Antibody Fv variants against Campylobacterales Cas2

The target was Cas2 from Campylobacterales, a CRISPR-associated protein from a family that helps bacteria acquire new spacers. The site was a largely hydrophobic patch of beta strands, bordered by loops carrying several charged side chains.

Target sequence: MENIELVVILDVENLKDKEKFEKHLKKEGFNIVPEEEFVYTGISSTTTFSTKAYILEVFKKGLQKTEFDSCNMVFLLNETPYPPYIYDKTTNDFEEVK

Starting antibody Fv: VH: EVQLVQSGAEVKKPGSSVKVSCKASGGSFLRSIMSWVRQAPGQGLEWMGAIIPIVGRTNYAQKFQGRVTITADESTSTAYMELSSLRSEDTAVYYCARISLFNYAVRYWGQGTLVTVSS VL: NFMLTQPHSVSESPGKTVTISCTRSSGSIDSEYVQWYQQRPGSAPTTVIYEKNKRFSGVPDRFSGSIDSSSNSASLTISGLKTEDEADYYCQSYIPALIELVFGGGTKLTVL

Predicted structure:
């Protein structure tokens, strides 16, 4: 059994209530990286597939608790970067950038 | 304002090593890729390698594998590139580059460090 | 993996339009973004185009980027050429799994 180390990085514009967003992330087990904006860490003890789904759901729900103009997200699992995601406001979900 | 400030020019003998520093200011160091690109006189840009400081992941161009080491010091927001077993063809300007994880574009270039290798 | 091939040099008169090509040797030019950099003599490169066709902050709109899937190439187009546009231009793509940048060989633009 091996843990997956997570790093999640956002480019988000005009997030109105950063404290509410980050409180949600902390509740879901993410840590805020000091001295960086929108960099979060965590640990997962499940599969890569389930970990990606969890990240997408947590960050989507967090963003939906406040107002924002746009959000792009990348994450690294065990030092491996994954394709970025863009939040699509018409679907209210993240979509993978190809 | 994000700036990348590199250490000064160096003159080195063949067989020695050089270590070039690149200090980032203005934030964003951890969330980026820090890369090194060199340019020999009259030549094009040549990628040497990179580090992702937040996770410590490195990778190097095959040409430099075994001779180059790239490190990051998070506490000082400084990346380092060390090139060993220097030869005259290693004479070049060495640039550090801050690269976005979202699109792999260089957002900021350092001013460059001339390394001259001569006997 | 792949190489990016650019013409060694191009020249054109002030006020005219020039196009600099960047051809990918294997895999699709559409698979990864293409960026463009300008380098004046004695200076560090500066970013002109990113994500295939977006202008970096402060870049005039006479600079544009495009992709041609049928020739597997990207292009930098500079209209209304000015003498200050005389520089070397590099295209760049990447291999994300390796955190590796791939540069084209560079094109010297002369404005005559």

Numbering runs sequentially along each chain and follows no antibody scheme. All structures and binding effects here were computed, and none was measured.

At the start, heavy-chain Leu30 and Arg31 in CDR-H1 made hydrogen bonds to the target, and the arginine formed a salt bridge with target Asp11. CDR-H2 and CDR-H3 lay against the strands, while CDR-L1 reached the target's C-terminal end. Each swap was compared with the incumbent, meaning the best design up to that point.

Step 1. Heavy-chain Ile54 to Gln was evaluated, and the result was a far looser predicted binder than the incumbent. Both side chains sat against target Val7 from CDR-H2, so the contact survived but its chemistry changed. A polar amide probably paid to shed water beside a valine side chain that offered no hydrogen bond in return. Isoleucine stayed.

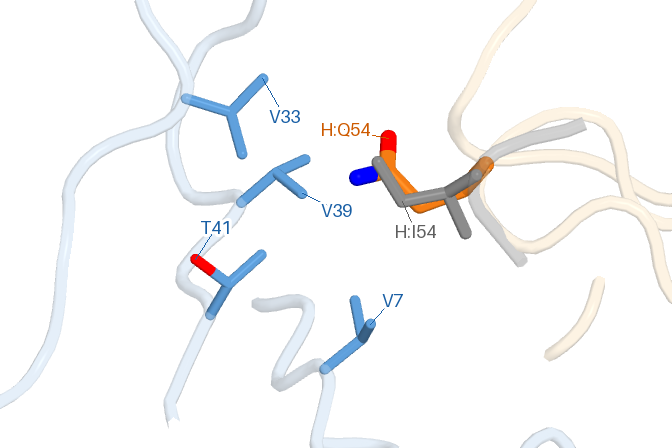
Heavy-chain Ile54 to Gln, with the old side chain in gray, the new one in orange, and target Val7, Val33, Val39 and Thr41 in blue. Only one of the repeated predictions is pictured each time, with dashes for its possible hydrogen bonds; the description keeps to bonds found in a majority of the models.

Step 2. After light-chain Tyr33 to Ile, predicted binding was reduced. This CDR-L1 position touched target Val97 with either side chain. Elsewhere, heavy-chain Ile54 gained contact with target Val39, while heavy-chain Arg31 lost its salt bridge to target Asp11. That distant loss may have mattered more than anything at the swapped position, and the swap was dropped.

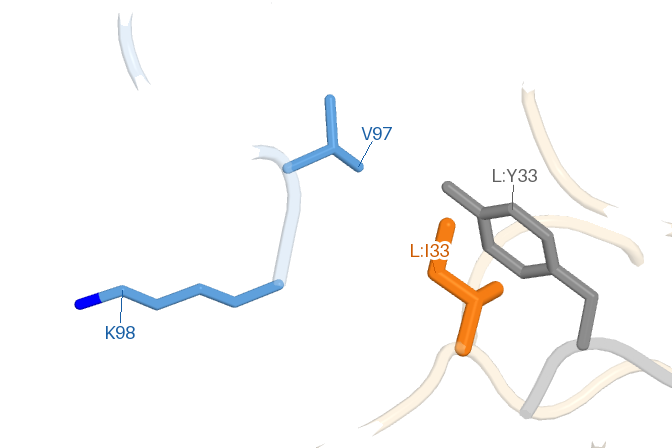
Light-chain Tyr33 to Ile, beside target Val97 and Lys98.

Step 3. For light-chain Ile99 to Thr, the computed verdict was detrimental. Old and new side chains alike only grazed target Pro81 from CDR-L3, and heavy-chain Arg57 gained a hydrogen bond to target Thr80. These contacts did not explain the decline. The incumbent remained.

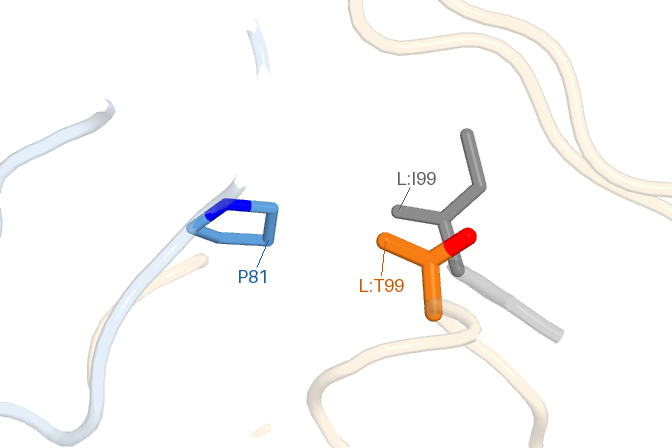
Light-chain Ile99 to Thr, near target Pro81.

Step 4. Heavy-chain Phe102 to Tyr drew a prediction of far worse binding. The CDR-H3 phenylalanine had nestled among target Ile9, Leu10, Asp11, Asn72, Met73 and Val74. Tyrosine made a hydrogen bond to the backbone of target Ile9 but gave up the packing against that residue and Leu10. Making room for the hydroxyl likely disturbed the ring's fit by more than the new bond repaid, so phenylalanine stayed.

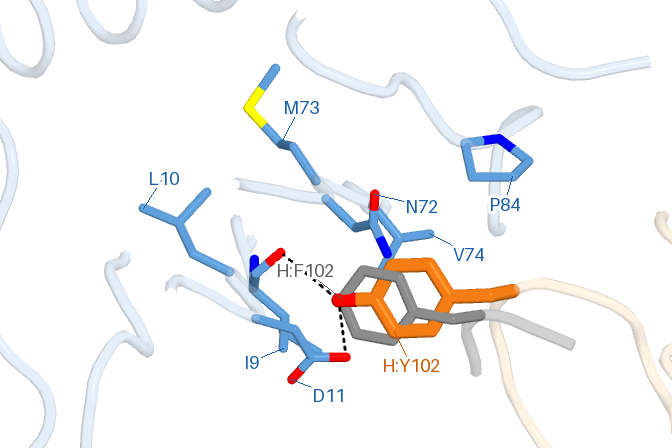
Heavy-chain Phe102 to Tyr, among target Ile9, Leu10, Asp11, Asn72, Met73, Val74 and Pro84.

Step 5. When heavy-chain Phe102 to Leu was introduced, modelled binding became much looser. Leucine still met target Asp11, Asn72, Met73 and Val74, but no longer reached Ile9 or Leu10. Hydrophobicity alone was apparently insufficient without the length and flat face of the ring. The swap was discarded.

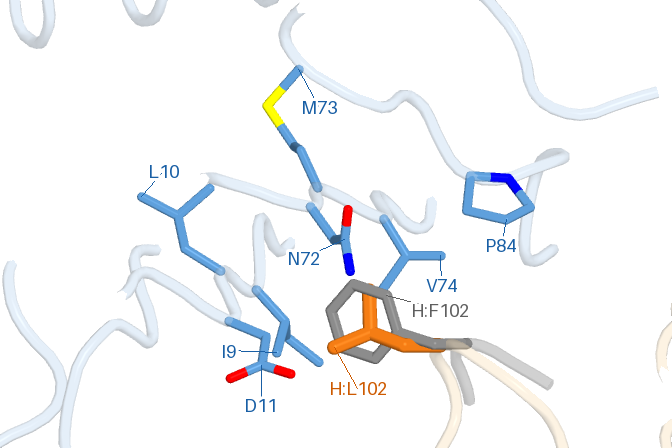
Heavy-chain Phe102 to Leu, with target Ile9 through Asp11, Asn72 through Val74, and Pro84.

Step 6. Heavy-chain Phe102 to Ile had a large predicted loss in complex formation as its consequence. Of the ring's partners, only target Asn72 and Val74 remained. Isoleucine branches close to the backbone, which probably left it poorly shaped to span the neighbouring strands. The starting design was still the incumbent.

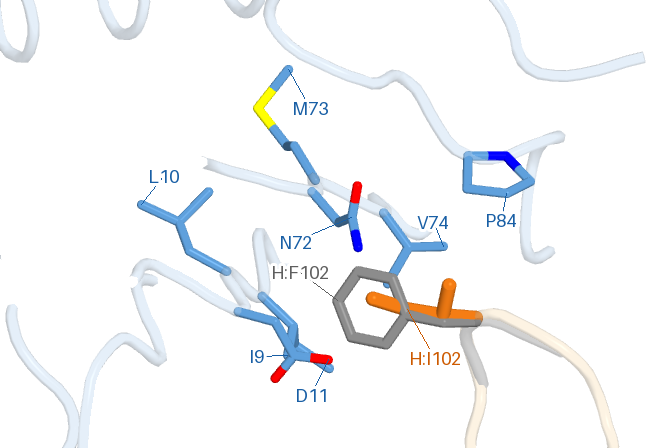
Heavy-chain Phe102 to Ile, with surrounding target residues including Ile9, Asn72 and Val74.

Step 7. The swap under evaluation was heavy-chain Arg57 to His, and it gave a looser predicted binder. Both residues rested against target Glu79 from CDR-H2. Histidine is shorter and mostly neutral, so it may have offered less attraction to that acidic loop, although the arginine had shown no salt bridge there. Arginine was retained.

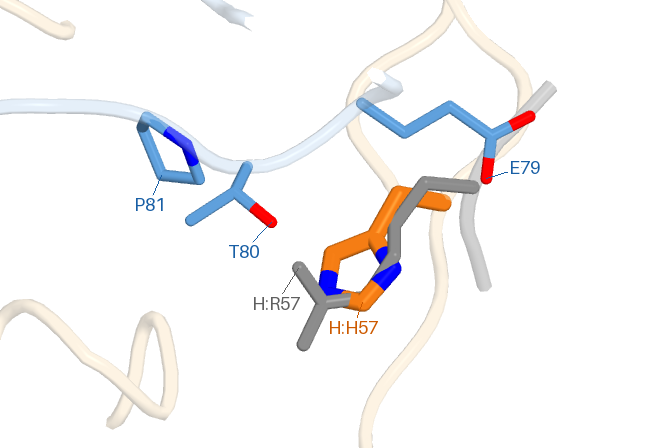
Heavy-chain Arg57 to His, beside target Glu79, Thr80 and Pro81.

Step 8. After heavy-chain Arg107 to Asp, computed binding improved. Neither residue at this CDR-H3 position held a lasting contact with the target, so direct interactions gave no explanation. The charge reversal might have suited the target's overall electrostatics or steadied the loop carrying heavy-chain Phe102. This variant became the incumbent.

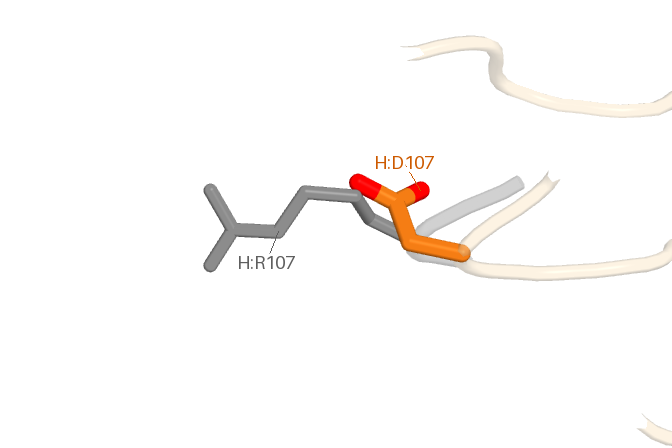
Heavy-chain Arg107 to Asp, with no target residue near enough to draw.

Step 9. For heavy-chain Val55 to Asn, the predicted verdict was strongly detrimental. This CDR-H2 position kept its contact with target Glu79, but nearby heavy-chain Ile52 lost its contact with target Leu76. A polar residue here plausibly unsettled the way the loop's hydrophobic side chains sat together on the strands. Valine stayed.

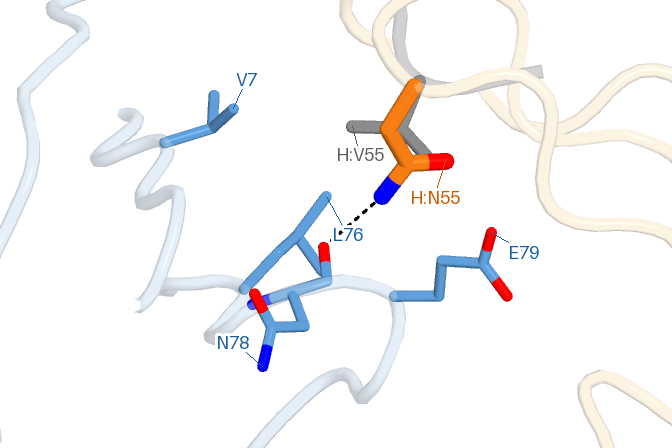
Heavy-chain Val55 to Asn, with target Val7, Leu76, Asn78 and Glu79.

Step 10. On heavy-chain Ile54 to Phe, the computed call was far worse. The ring kept the contact with target Val7 and extended to Val33 and Val39, while heavy-chain Leu30 lost its backbone hydrogen bond to target Glu36. The extra bulk may have pushed CDR-H1 out of position, outweighing the broader hydrophobic contact. The swap was not kept.

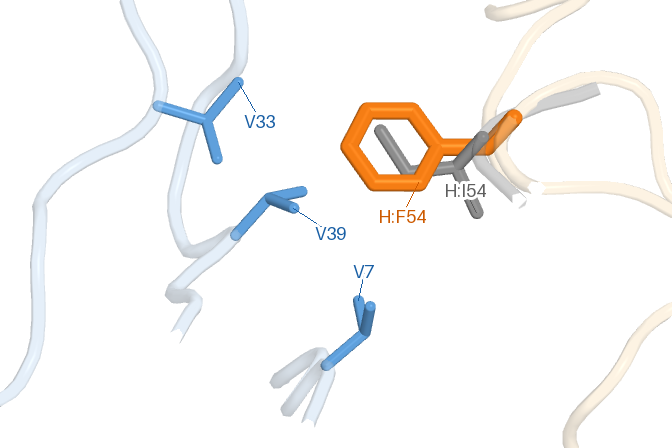
Heavy-chain Ile54 to Phe, beside target Val7, Val33 and Val39.

Step 11. With light-chain Tyr33 to Glu introduced, predicted binding held about steady. In this incumbent the tyrosine only brushed target Val97 and Lys98, and glutamate made no persistent contact. The ring therefore seemed to contribute little, suggesting that step 2 reflected something about isoleucine or the earlier background. The incumbent kept its tyrosine.

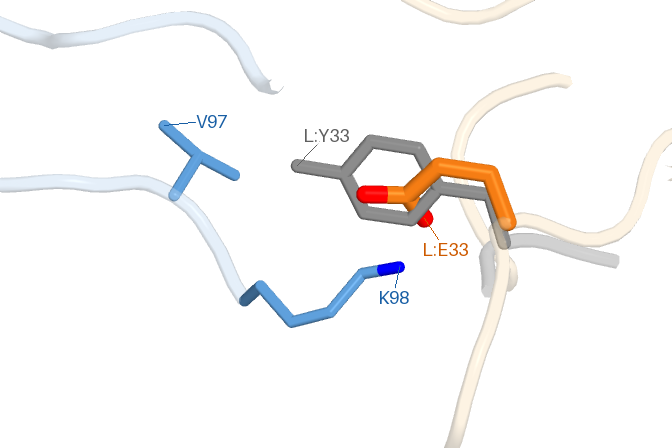
Light-chain Tyr33 to Glu, near target Val97 and Lys98.

Step 12. Light-chain Lys52 to Asp brought a predicted gain in complex formation. The CDR-L2 lysine had no stable partner on the target, whereas aspartate formed a salt bridge with target Lys98. Replacing a like charge with an opposite one near that lysine was the likely benefit. The swap was carried forward alongside heavy-chain Asp107.

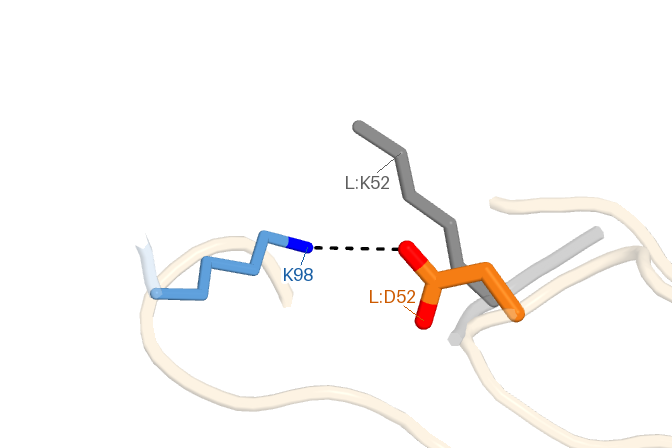
Light-chain Lys52 to Asp, with target Lys98.

Step 13. Heavy-chain Ile54 to Thr was evaluated, and the resulting design was expected to bind more loosely than the incumbent. Isoleucine had been touching target Val7 and Val39, and threonine held on to neither. It shares isoleucine's branching but is smaller and more polar, so it probably left those valines poorly covered. Isoleucine stayed.

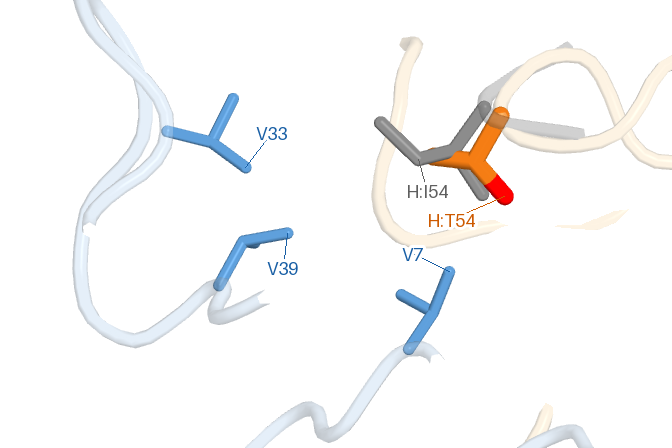
Heavy-chain Ile54 to Thr, with target Val7, Val33, Val39 and Thr41.

Step 14. After heavy-chain Ser32 to Tyr, modelled binding improved. Neither side chain engaged the target consistently from this CDR-H1 position, but heavy-chain Val55 regained a contact with target Leu76 that it had made in the starting design. The larger residue may have braced the binding loops from within the antibody. The swap joined the incumbent.

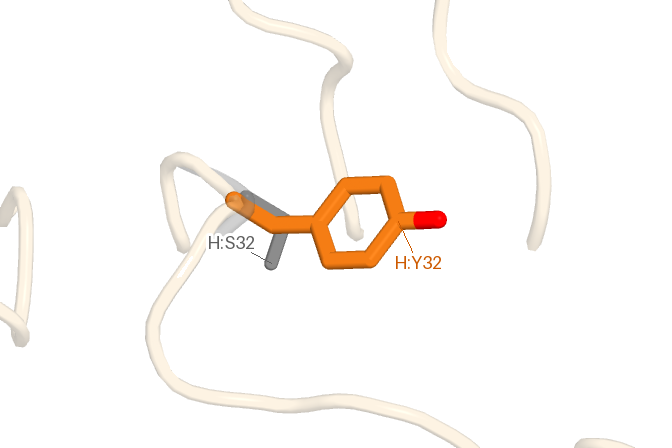
Heavy-chain Ser32 to Tyr, with no target residue close enough to show.

Step 15. For light-chain Glu100 to Ala, the computed verdict was essentially inconsequential. This CDR-L3 position had no sustained contact with the target before or after, consistent with its charge mattering little. The incumbent stood.

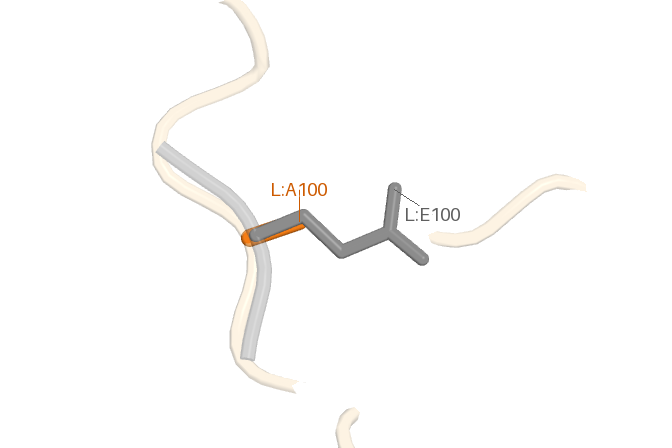
Light-chain Glu100 to Ala, with no target residue within drawing range.

The best design overall was the one from step 14, combining heavy-chain Ser32 to Tyr, heavy-chain Arg107 to Asp and light-chain Lys52 to Asp. It was predicted to bind far better than the start, and its interface was modelled with confidence.

Final design: VH: EVQLVQSGAEVKKPGSSVKVSCKASGGSFLRYIMSWVRQAPGQGLEWMGAIIPIVGRTNYAQKFQGRVTITADESTSTAYMELSSLRSEDTAVYYCARISLFNYAVDYWGQGTLVTVSS VL: NFMLTQPHSVSESPGKTVTISCTRSSGSIDSEYVQWYQQRPGSAPTTVIYEDNKRFSGVPDRFSGSIDSSSNSASLTISGLKTEDEADYYCQSYIPALIELVFGGGTKLTVL

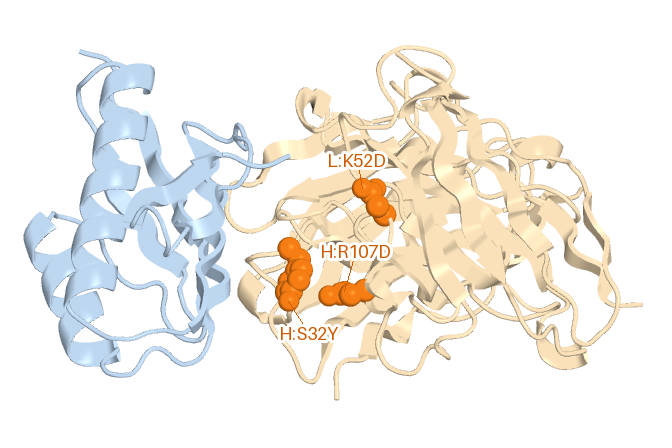
The whole final complex, with the target in pale blue, the binder in pale orange, and side chains that differ from the start as orange spheres.

For this target, the predictions favored a closely fitted hydrophobic centre supplied by the heavy chain. Heavy-chain position 102 did best with phenylalanine, spanning the target strands around Ile9 and Val74. Heavy-chain position 54 did best with the medium-sized, nonpolar isoleucine against target Val7, while heavy-chain Ile52 and Val55 covered target Leu76.

Around that centre they favored complementary charges, with heavy-chain Arg57 beside target Glu79 and light-chain Asp52 paired with target Lys98. Heavy-chain Arg31 bridged to target Asp11, and heavy-chain Ser28 and Leu30 made hydrogen bonds to target Glu36, though no swap tested those positions. Heavy-chain Tyr32 and Asp107 were also preferred, presumably for indirect reasons.

The predictions argued against polar residues at heavy-chain positions 54 and 55, a bulky ring at 54, and either an added hydroxyl or an aliphatic substitute at 102. They also disfavored histidine at heavy-chain position 57, isoleucine at light-chain position 33 and threonine at light-chain position 99. In these models, a new contact was a poor trade when it came at the expense of the existing fit.